Researcher: The target is a DNA-binding transcriptional regulator of the MerR family, from Actinomycetes. Here are the two starting sequences.
Target: MKSTPDHDEAYGIGELAAHYGLATHVLRHWESVGLLHPHRDTAGRRVYGHADRLRIGAILCAKDAGLSLAEIHTLTSAPAGPARRTLLRERRAALTAEIARLQAQLALVECGLNCPHEDLLTCTTFQAIVSDRAANGARPAPGRDGPVA
Starting binder: SIDVDDAMDDLMDLIHKKLGMTIDETEYFHEKLAPVLEMAEAGGDEDEIREQAAEIAREMRVVLERKGYSEEDIEEGLAALQRLLDAMLASR

A model of the two together, with the target as the first chain:
């Protein structure tokens, strides 16, 4: 990420896209679907101010949290209410499940690190941790399908 | 000749605003196209660019057929994608 001043300065699309490591067509796409509403100067060029940068930051954070653009549009277009709370509760549940899954994986690695045996498979603590998977197999998929799957 | 940015914007606006694709459907195609644009900008292999564009075209047809659009409307969407492909290959 390049360091730039972020006071009350206005930015053109090229400078702003470069700041976030995005292609300019990403910013135009977000505008097209109603997530951004930059002003236009007298030559018709897009001008982005502080509020636009904050909105871009929010979009990026929400995407990192696994929200779709439609969900982000809902969150930014509607006031607080049941639809927003429902979306966030679903996202929280998904993230909580992912954390639990990663914590189980970490426990396995920690067991391996602490195992005194030369062959990890002879370690009874390790065998106990993996025995459920060995007996039961498949786990539910945690993701969501794309719109064209 | 139309440049790549204009062709991309035209396609995204067409599928979302005229052909009624949802925001998530439009984002899906945008995400599929972004690496193809990057490949073309880097001077990537023409056959690979065409192959990936062809797959995107097949997926776009599926979405439009599922929504019940006429063959004329479907062809309009695919023609916009073809114009983008042509622009990408010309800009290499």
């Amino acid at each position: 990420m390049k360091s730039t001043p972020d006071h009350d300065e206005a930015y053109g699309i090229g400078e702003l896209a470069a700041h976030y490591g995005l292609a300019t067509h990403v910013l135009r796409h977000w505008e097209s679907v109603g997530l951004l509403h930059p002003h236009r100067d007298t030559a018709g060029r897009r001008v982005y101010g502080h509020a636009d940068r904050l909105r871009i930051g929010a979009i990026l954070c929400a995407k990192d949290a696994g929200l779709s653009l439609a969900e982000i549009h809902t969150l930014t277009s509607a006031p607080a209410g049941p639809a927003r709370r429902t979306l966030l509760r679903e996202r929280r549940a998904a993230l909580t499940a992912e954390i639990a899954r990663l914590q189980a994986q970490l426990a396995l690695v920690e067991c391996g690190l602490n195992c005194p045996h030369e062959d990890l498979l002879t370690c009874t603590t390790f065998q106990a941790i993996v025995s459920d998977r060995a007996a039961n197999g498949a786990r539910p998929a945690p993701g969501r399908d794309g719109p064209v799957a | 000749s139309i440049d790549v940015d204009d062709a991309m914007d035209d396609l995204m606006d067409l599928i979302h605003k005229k052909l009624g694709m949802t925001i998530d459907e439009t984002e899906y195609f945008h995400e599929k196209l972004a690496p193809v644009l990057e490949m073309a900008e880097a001077g990537g292999d023409e056959d690979e660019i065409r192959e990936q564009a062809a797959e995107i075209a097949r997926e776009m047809r599926v979405v439009l057929e599922r929504k019940g659009y006429s063959e004329e409307d479907i062809e309009e969407g695919l023609a916009a994608l073809q114009r983008l492909l042509d622009a990408m290959l010309a800009s290499r």
How does the starting design sit?

Modeller: It is a 92-residue helical minibinder, and its first two helices do most of the work. On helix 1, the binder's D5 and D9 form salt bridges with the target's R28, while D13 and H16 meet S32 and V33. On helix 2, the binder's I23 packs among the target's V33, L69, A70 and H73. D24 hydrogen-bonds to S68 and to the backbone of A70, E27 reaches H29 and K63, and H30 lies against H25, V26 and H29. Everything here, structures and outcomes alike, is computed; no assay has tested any of it.

Researcher: Trial 1 is the mutation H16I. H16 sits on helix 1 and packs on the target's V33. Does a purely greasy side chain do better there?

Modeller: No, predicted affinity decreases. I16 rests against the target's S32 instead of V33, and the binder's D13 and D24 lose hydrogen bonds to S32 and to the backbone of A70. A likely reason is that isoleucine gains little beside a polar serine. The starting design stays the current lead.

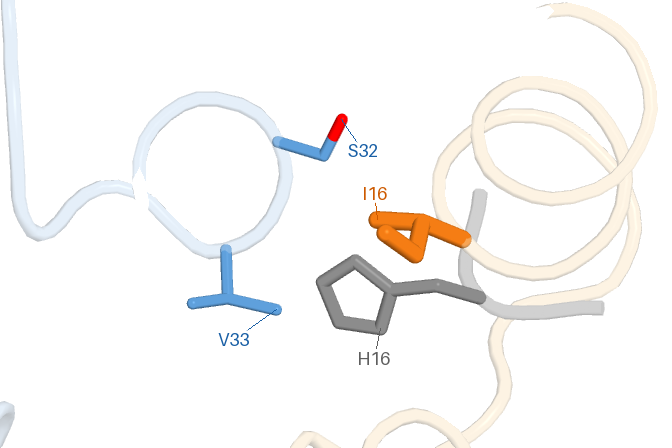
H16I, with the old side chain in gray, the new one in orange and the target's S32 and V33 in blue. Each close-up shows one of several predicted models, with close polar atoms joined by dashes; the discussion ignores those that don't recur across predictions.

Researcher: Trial 2 combines I23V, D24V and F29L, all on helix 2. I23 fills the patch formed by the target's V33, L69, A70 and H73, D24 holds S68 and the backbone of A70, and F29 packs on V148. What happens?

Modeller: The trio underperforms the current lead in silico, and the model settles on no reliable placement, so the new contacts can't be read. Valine is smaller than isoleucine and can't replace aspartate's hydrogen bonds, which may contribute, but the three changes can't be separated. The lead is unchanged.

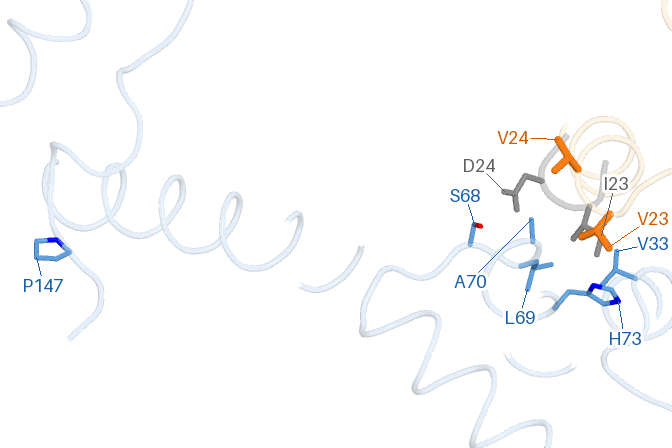
I23V and D24V, drawn with the target's V33, S68, L69, A70, H73 and P147.

Researcher: Trial 3 is E27D, which shortens an acid on helix 2. E27 hydrogen-bonds to the target's H29, forms a salt bridge with K63 and packs on L69. Can the shorter side chain cope?

Modeller: It is predicted to be advantageous, and it becomes the current lead. D27 keeps H29 and L69 but gives up K63. Nearby, the binder's D24 adds a hydrogen bond to the backbone of L69, while L37 loosens from H25. The extra D24 bond may outweigh the lost salt bridge, though that is only an inference.

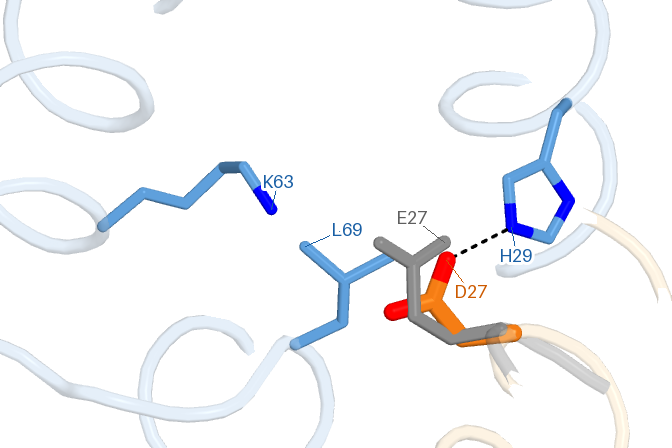
E27D beside the target's H29, K63 and L69.

Researcher: Trial 4 is H30L. H30, also on helix 2, hydrogen-bonds to the target's H25 and packs on V26 and H29. Would leucine serve as well?

Modeller: It is predicted to be severely damaging, and no dependable pose emerges. Leucine can pack, but it can't hydrogen-bond to H25 through its side chain, which is a plausible reason for so large a drop from a single mutation. The current lead keeps H30.

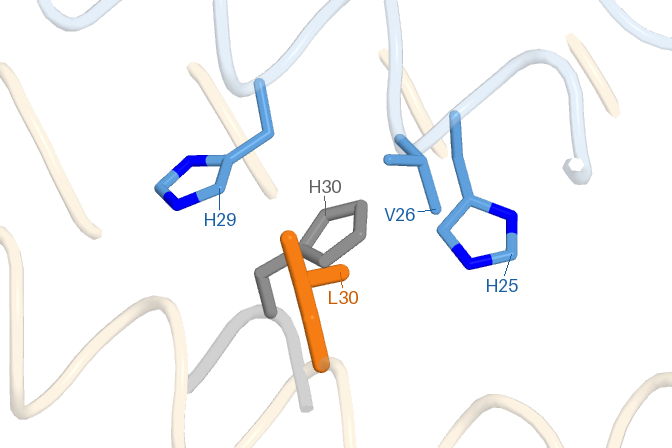
H30L against the target's H25, V26 and H29.

Researcher: Trial 5 is L37W, near the end of helix 2. In the current lead, L37 only grazes the target's H25. Does a large aromatic improve on that?

Modeller: Predicted affinity decreases, even though W37 now packs on H25 and the binder's D6 gains a salt bridge with R28. The contacts look richer, so they don't explain the result. The mutation is not kept.

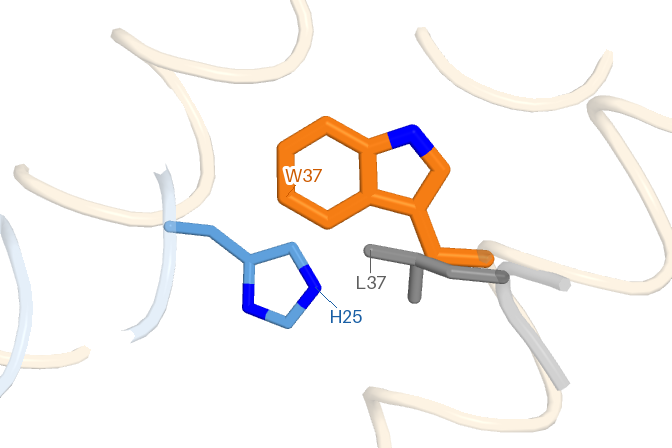
L37W next to the target's H25.

Researcher: Trial 6 tries L37F at the same position, where leucine still only grazes H25. Is the smaller aromatic any different?

Modeller: It falls far below the current lead in predicted affinity. F37 does pack on H25, but the whole binder shifts. D5 leaves R28, and D9 exchanges its salt bridge with R28 for one with R46. M8 and M12 move onto R28 and S32. The weakened acid pairing with R28 may account for part of the loss. The lead stands.

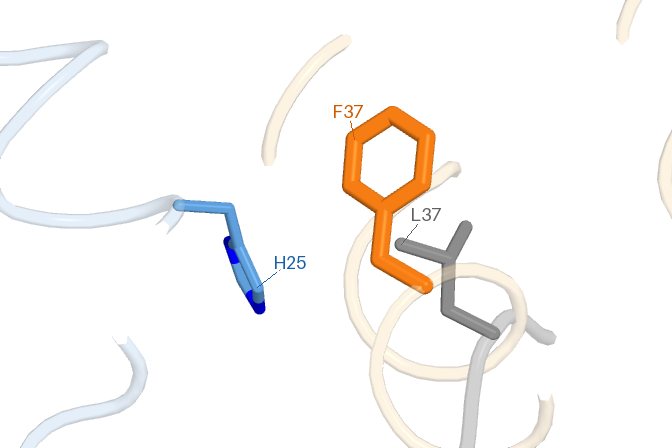
L37F next to the target's H25.

Researcher: Trial 7 makes three changes: D9E, D13K and E31Q. On helix 1, D9 forms a salt bridge with the target's R28, and D13 hydrogen-bonds to S32. On helix 2, E31 comes only loosely near K63. What does the set do?

Modeller: Together they outperform the current lead in silico and replace it. E9 forms salt bridges with both R28 and R46. K13 merely brushes S32, and Q31 has no lasting contact. Elsewhere, D5 hydrogen-bonds to T24, D6 pairs with R28, and L37 packs on H25. The longer acid at position 9 plausibly helps by engaging two arginines, but no trial isolates it from its partners.

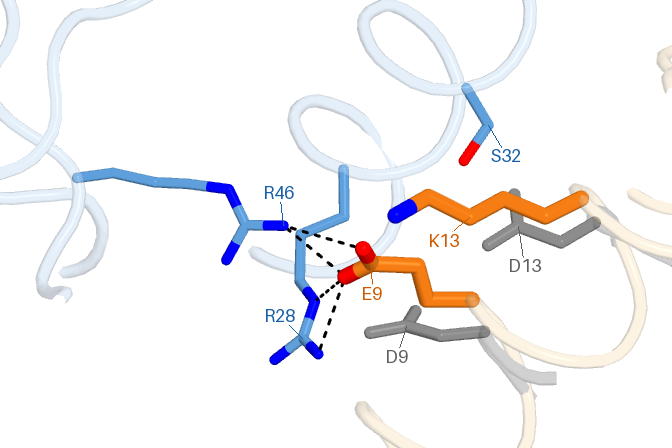
D9E and D13K, with the target's R28, S32 and R46.

Researcher: Trial 8 returns to L37W, now on the new lead, where L37 already packs on H25. Does the altered background matter?

Modeller: Somewhat. This time the mutation is predicted to be tolerated, with affinity about level. W37 packs on H25 as leucine does, and the binder's D5 also comes to rest on H25. Since the leucine already covers that histidine, the larger ring may have little to add. With no gain, L37 stays in the current lead.

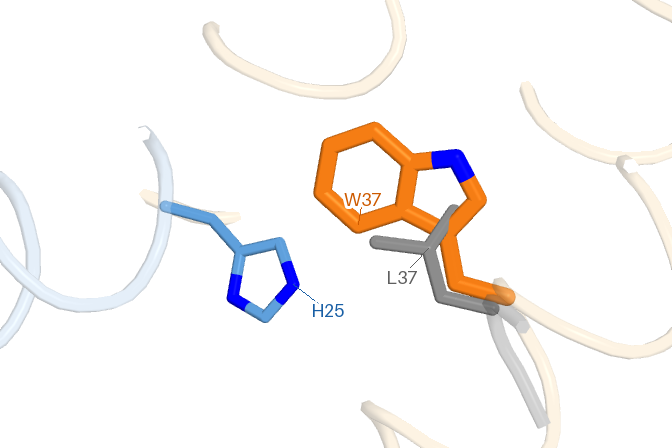
L37W in the newer background, beside the target's H25.

Researcher: Trial 9 brings in D6Y, H30W and A34Y. D6 forms a salt bridge with the target's R28, H30 holds H25, V26 and H29, and A34 lies loosely near H25. How do three aromatics fare?

Modeller: Very poorly: predicted affinity drops sharply and the binder has no trustworthy placement. The set removes a negative charge facing R28 and adds considerable bulk around H25, either of which could hurt. Which mutation matters most is unresolved, and the lead is retained.

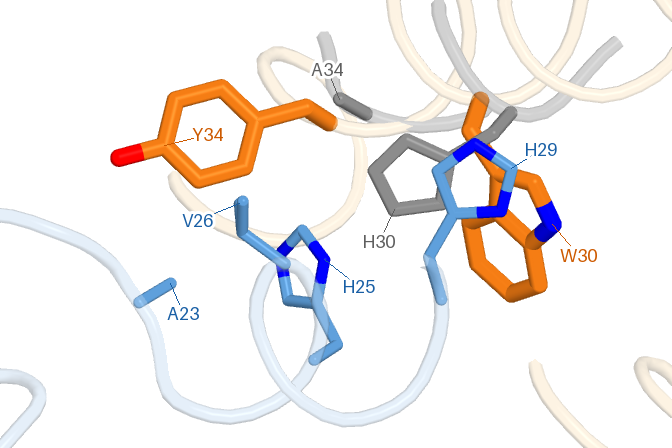
H30W and A34Y, with the target's A23, H25, V26 and H29.

Researcher: Trial 10 is Q52K on helix 3. Q52 has no steady contact with the target. Does a positive charge there register?

Modeller: Hardly. Predicted affinity stays about the same, and K52 finds no steady partner either. A position this far from the interface has little direct way to influence it. The current lead carries on without the change.

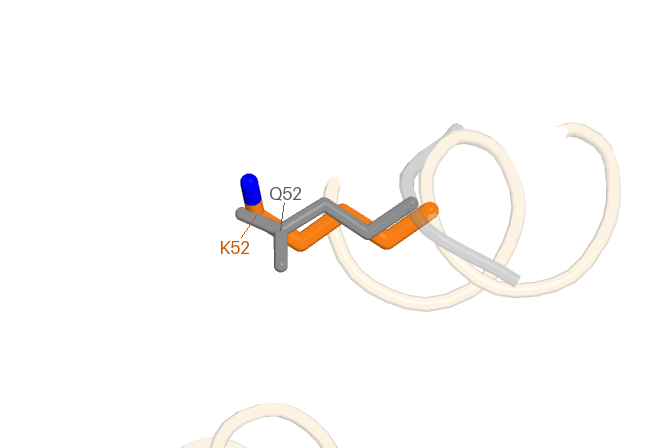
Q52K, where no target residue is close enough to be drawn.

Researcher: Trial 11 is K17R on helix 1, where the lysine only skims the target's S32. Does arginine take a firmer hold?

Modeller: In the model it does, with a hydrogen bond to the backbone of S32 and packing on the same residue, and the binder's K13 settles there too. Yet the prediction is a near tie with the current lead. One inference is that extra contact with this small polar residue is worth little. K17 remains.

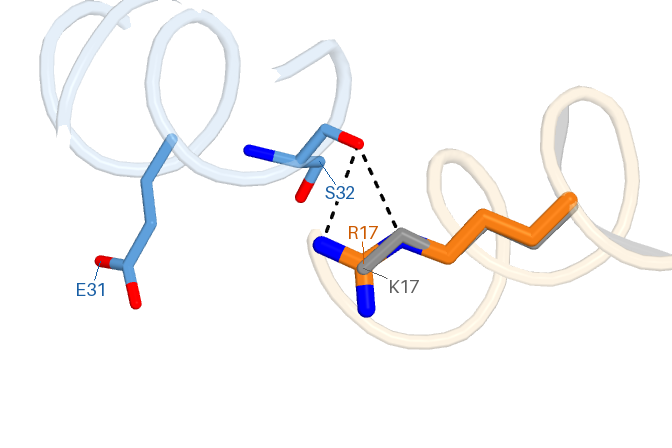
K17R beside the target's E31 and S32.

Researcher: Trial 12 joins L37W and Q52K with A53V. L37 packs on the target's H25, while Q52 and A53, both on helix 3, touch nothing steadily. Do they add up to anything?

Modeller: Not to a visible change: the trio is predicted to be tolerated, level with the current lead. W37 packs on H25, D5 joins it there, and K52 and V53 stay clear of the target. That agrees with the earlier neutral results for L37W and Q52K in this background. None of the three is adopted.

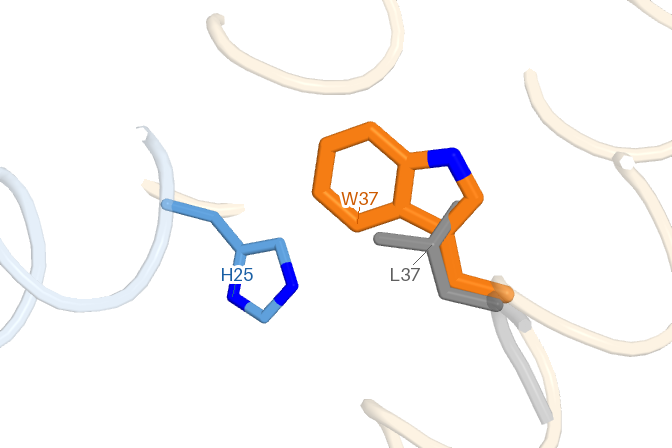
L37W from the triple mutant, beside the target's H25.

Researcher: Trial 13 is K17Q, Q52K and E72A. K17 skims S32; Q52 on helix 3 and E72 on helix 4 have no steady target contact. Does losing two charges and adding one matter?

Modeller: Predicted affinity barely moves. Q17 hydrogen-bonds to the backbone of S32, while K52 and A72 remain away from the target. As with arginine at position 17, a new bond to S32 brings no clear benefit. The lead is as before.

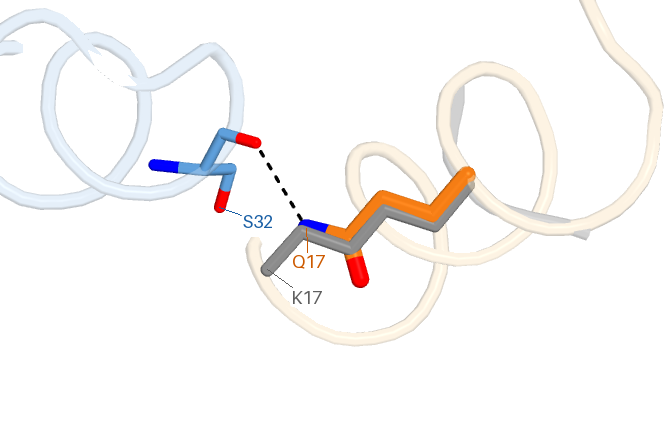
K17Q beside the target's S32.

Researcher: Trial 14 is M39E, on helix 2 but without steady target contact. Can a greasy residue there become an acid?

Modeller: Yes, it is predicted to be tolerated, about equal to the current lead. E39 touches nothing on the target, which fits the flat result. The lead keeps M39.

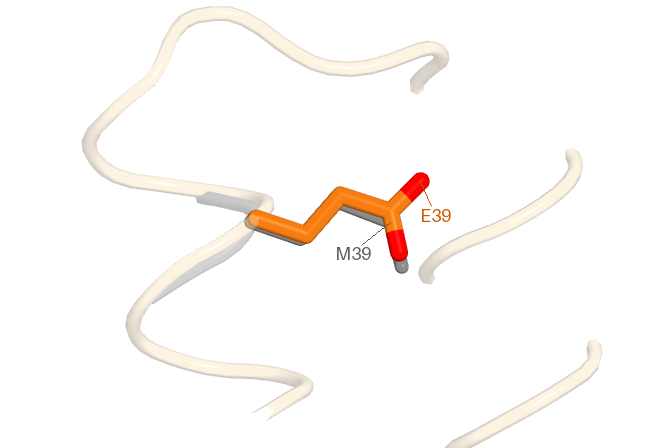
M39E, where no target residue is close enough to be drawn.

Researcher: Trial 15 pairs K17Q and M39E with L81V on helix 4. K17 skims S32, and neither M39 nor L81 has a steady target contact. What does the combination do?

Modeller: It is predicted to be heavily damaging. Q17 has no steady contact this time, L37 comes off H25, and D5 leans onto T24 and H25. M39E is neutral alone and K17Q is neutral in other company, so suspicion falls on L81V or on the combination. The contacts don't settle which. The current lead holds.

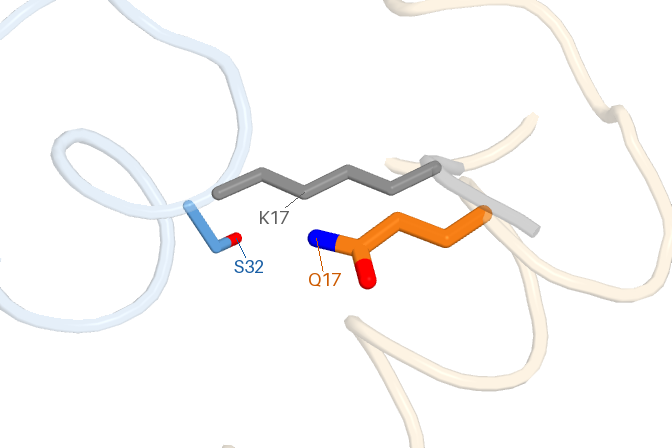
K17Q from the triple mutant, beside the target's S32.

Researcher: Trial 16 is D5L, E9Q and I23F. D5 hydrogen-bonds to T24 and packs on R28, E9 bridges R28 and R46, and I23 packs among V33, L69, A70 and H73. How is this set predicted to do?

Modeller: It greatly underperforms the current lead, with no pose worth reading. Two negative charges facing the target's arginines disappear, a credible cause, but the bulkier F23 could also contribute. The trial can't divide the blame, and nothing is carried forward.

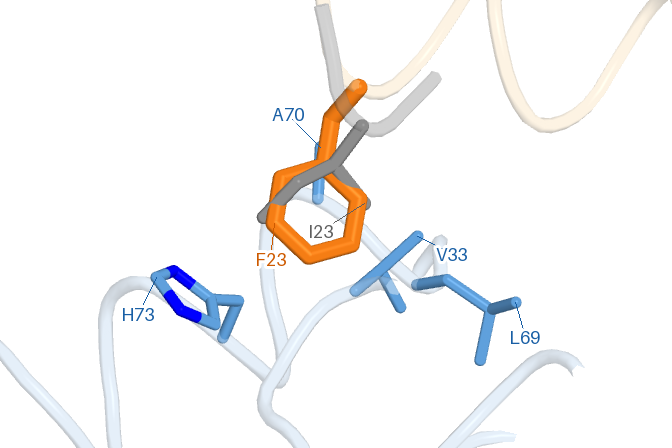
I23F, with the target's V33, L69, A70 and H73.

Researcher: Trial 17 is H30F, A34F and L64I. H30 hydrogen-bonds to H25 and packs on V26 and H29, A34 lies near H25, and L64 on helix 3 has no steady contact. Do the phenylalanines find a home?

Modeller: They find contacts, but predicted affinity falls steeply. F30 packs only on H29, while F34 covers H25, V26 and H29. Meanwhile D5 loses its bond to T24, and D6 and E9 lose their salt bridges with R28. Lost charge pairing probably outweighs the added aromatic packing, though the mutations remain entangled.

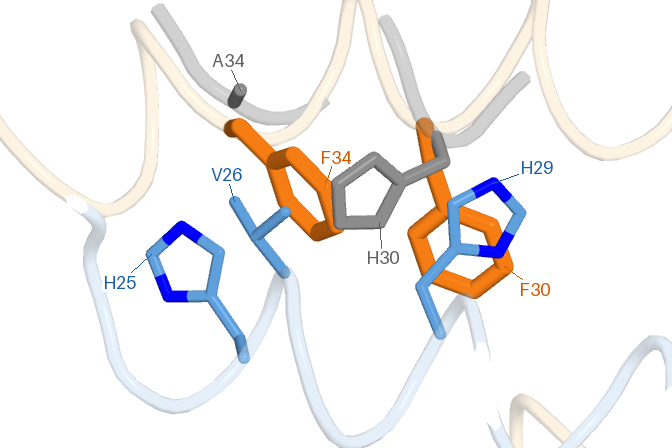
H30F and A34F, with the target's H25, V26 and H29.

Researcher: Which design finishes best, then?

Modeller: The lead from trial 7, which carries E27D, D9E, D13K and E31Q. It is predicted to be far better than the starting design, with a confidently modelled interface.
Final binder: SIDVDDAMEDLMKLIHKKLGMTIDETDYFHQKLAPVLEMAEAGGDEDEIREQAAEIAREMRVVLERKGYSEEDIEEGLAALQRLLDAMLASR

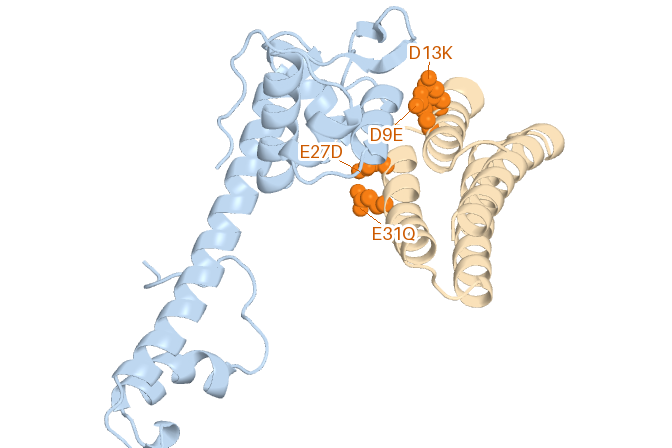
The whole final complex, with the target in pale blue, the binder in pale orange and the side chains that differ from the start as orange spheres.

Researcher: So what does this target want from a binder?

Modeller: The predictions favor acids on helix 1 facing the target's R28 and R46: D5, D6 and E9. Sets that remove these charges do badly, though always alongside other changes. H16 is better left as histidine than made isoleucine.

On helix 2, I23 suits the patch of V33, L69, A70 and H73; valine and phenylalanine appear only in losing sets. D24 and D27 supply hydrogen bonds around S68 to A70 and at H29. H30 looks hardest to replace: leucine alone is severely damaging, and tryptophan and phenylalanine fail in company. At position 37, leucine is enough. Tryptophan ranges from worse to neutral, and phenylalanine is far worse.

Positions 17, 39 and 52 are permissive, so changes there promise little, and L81V deserves caution. Above all, the predictions advise against trading charge pairs or H30's hydrogen bond for aromatic bulk, since a fuller-looking contact with H25 doesn't by itself raise predicted affinity.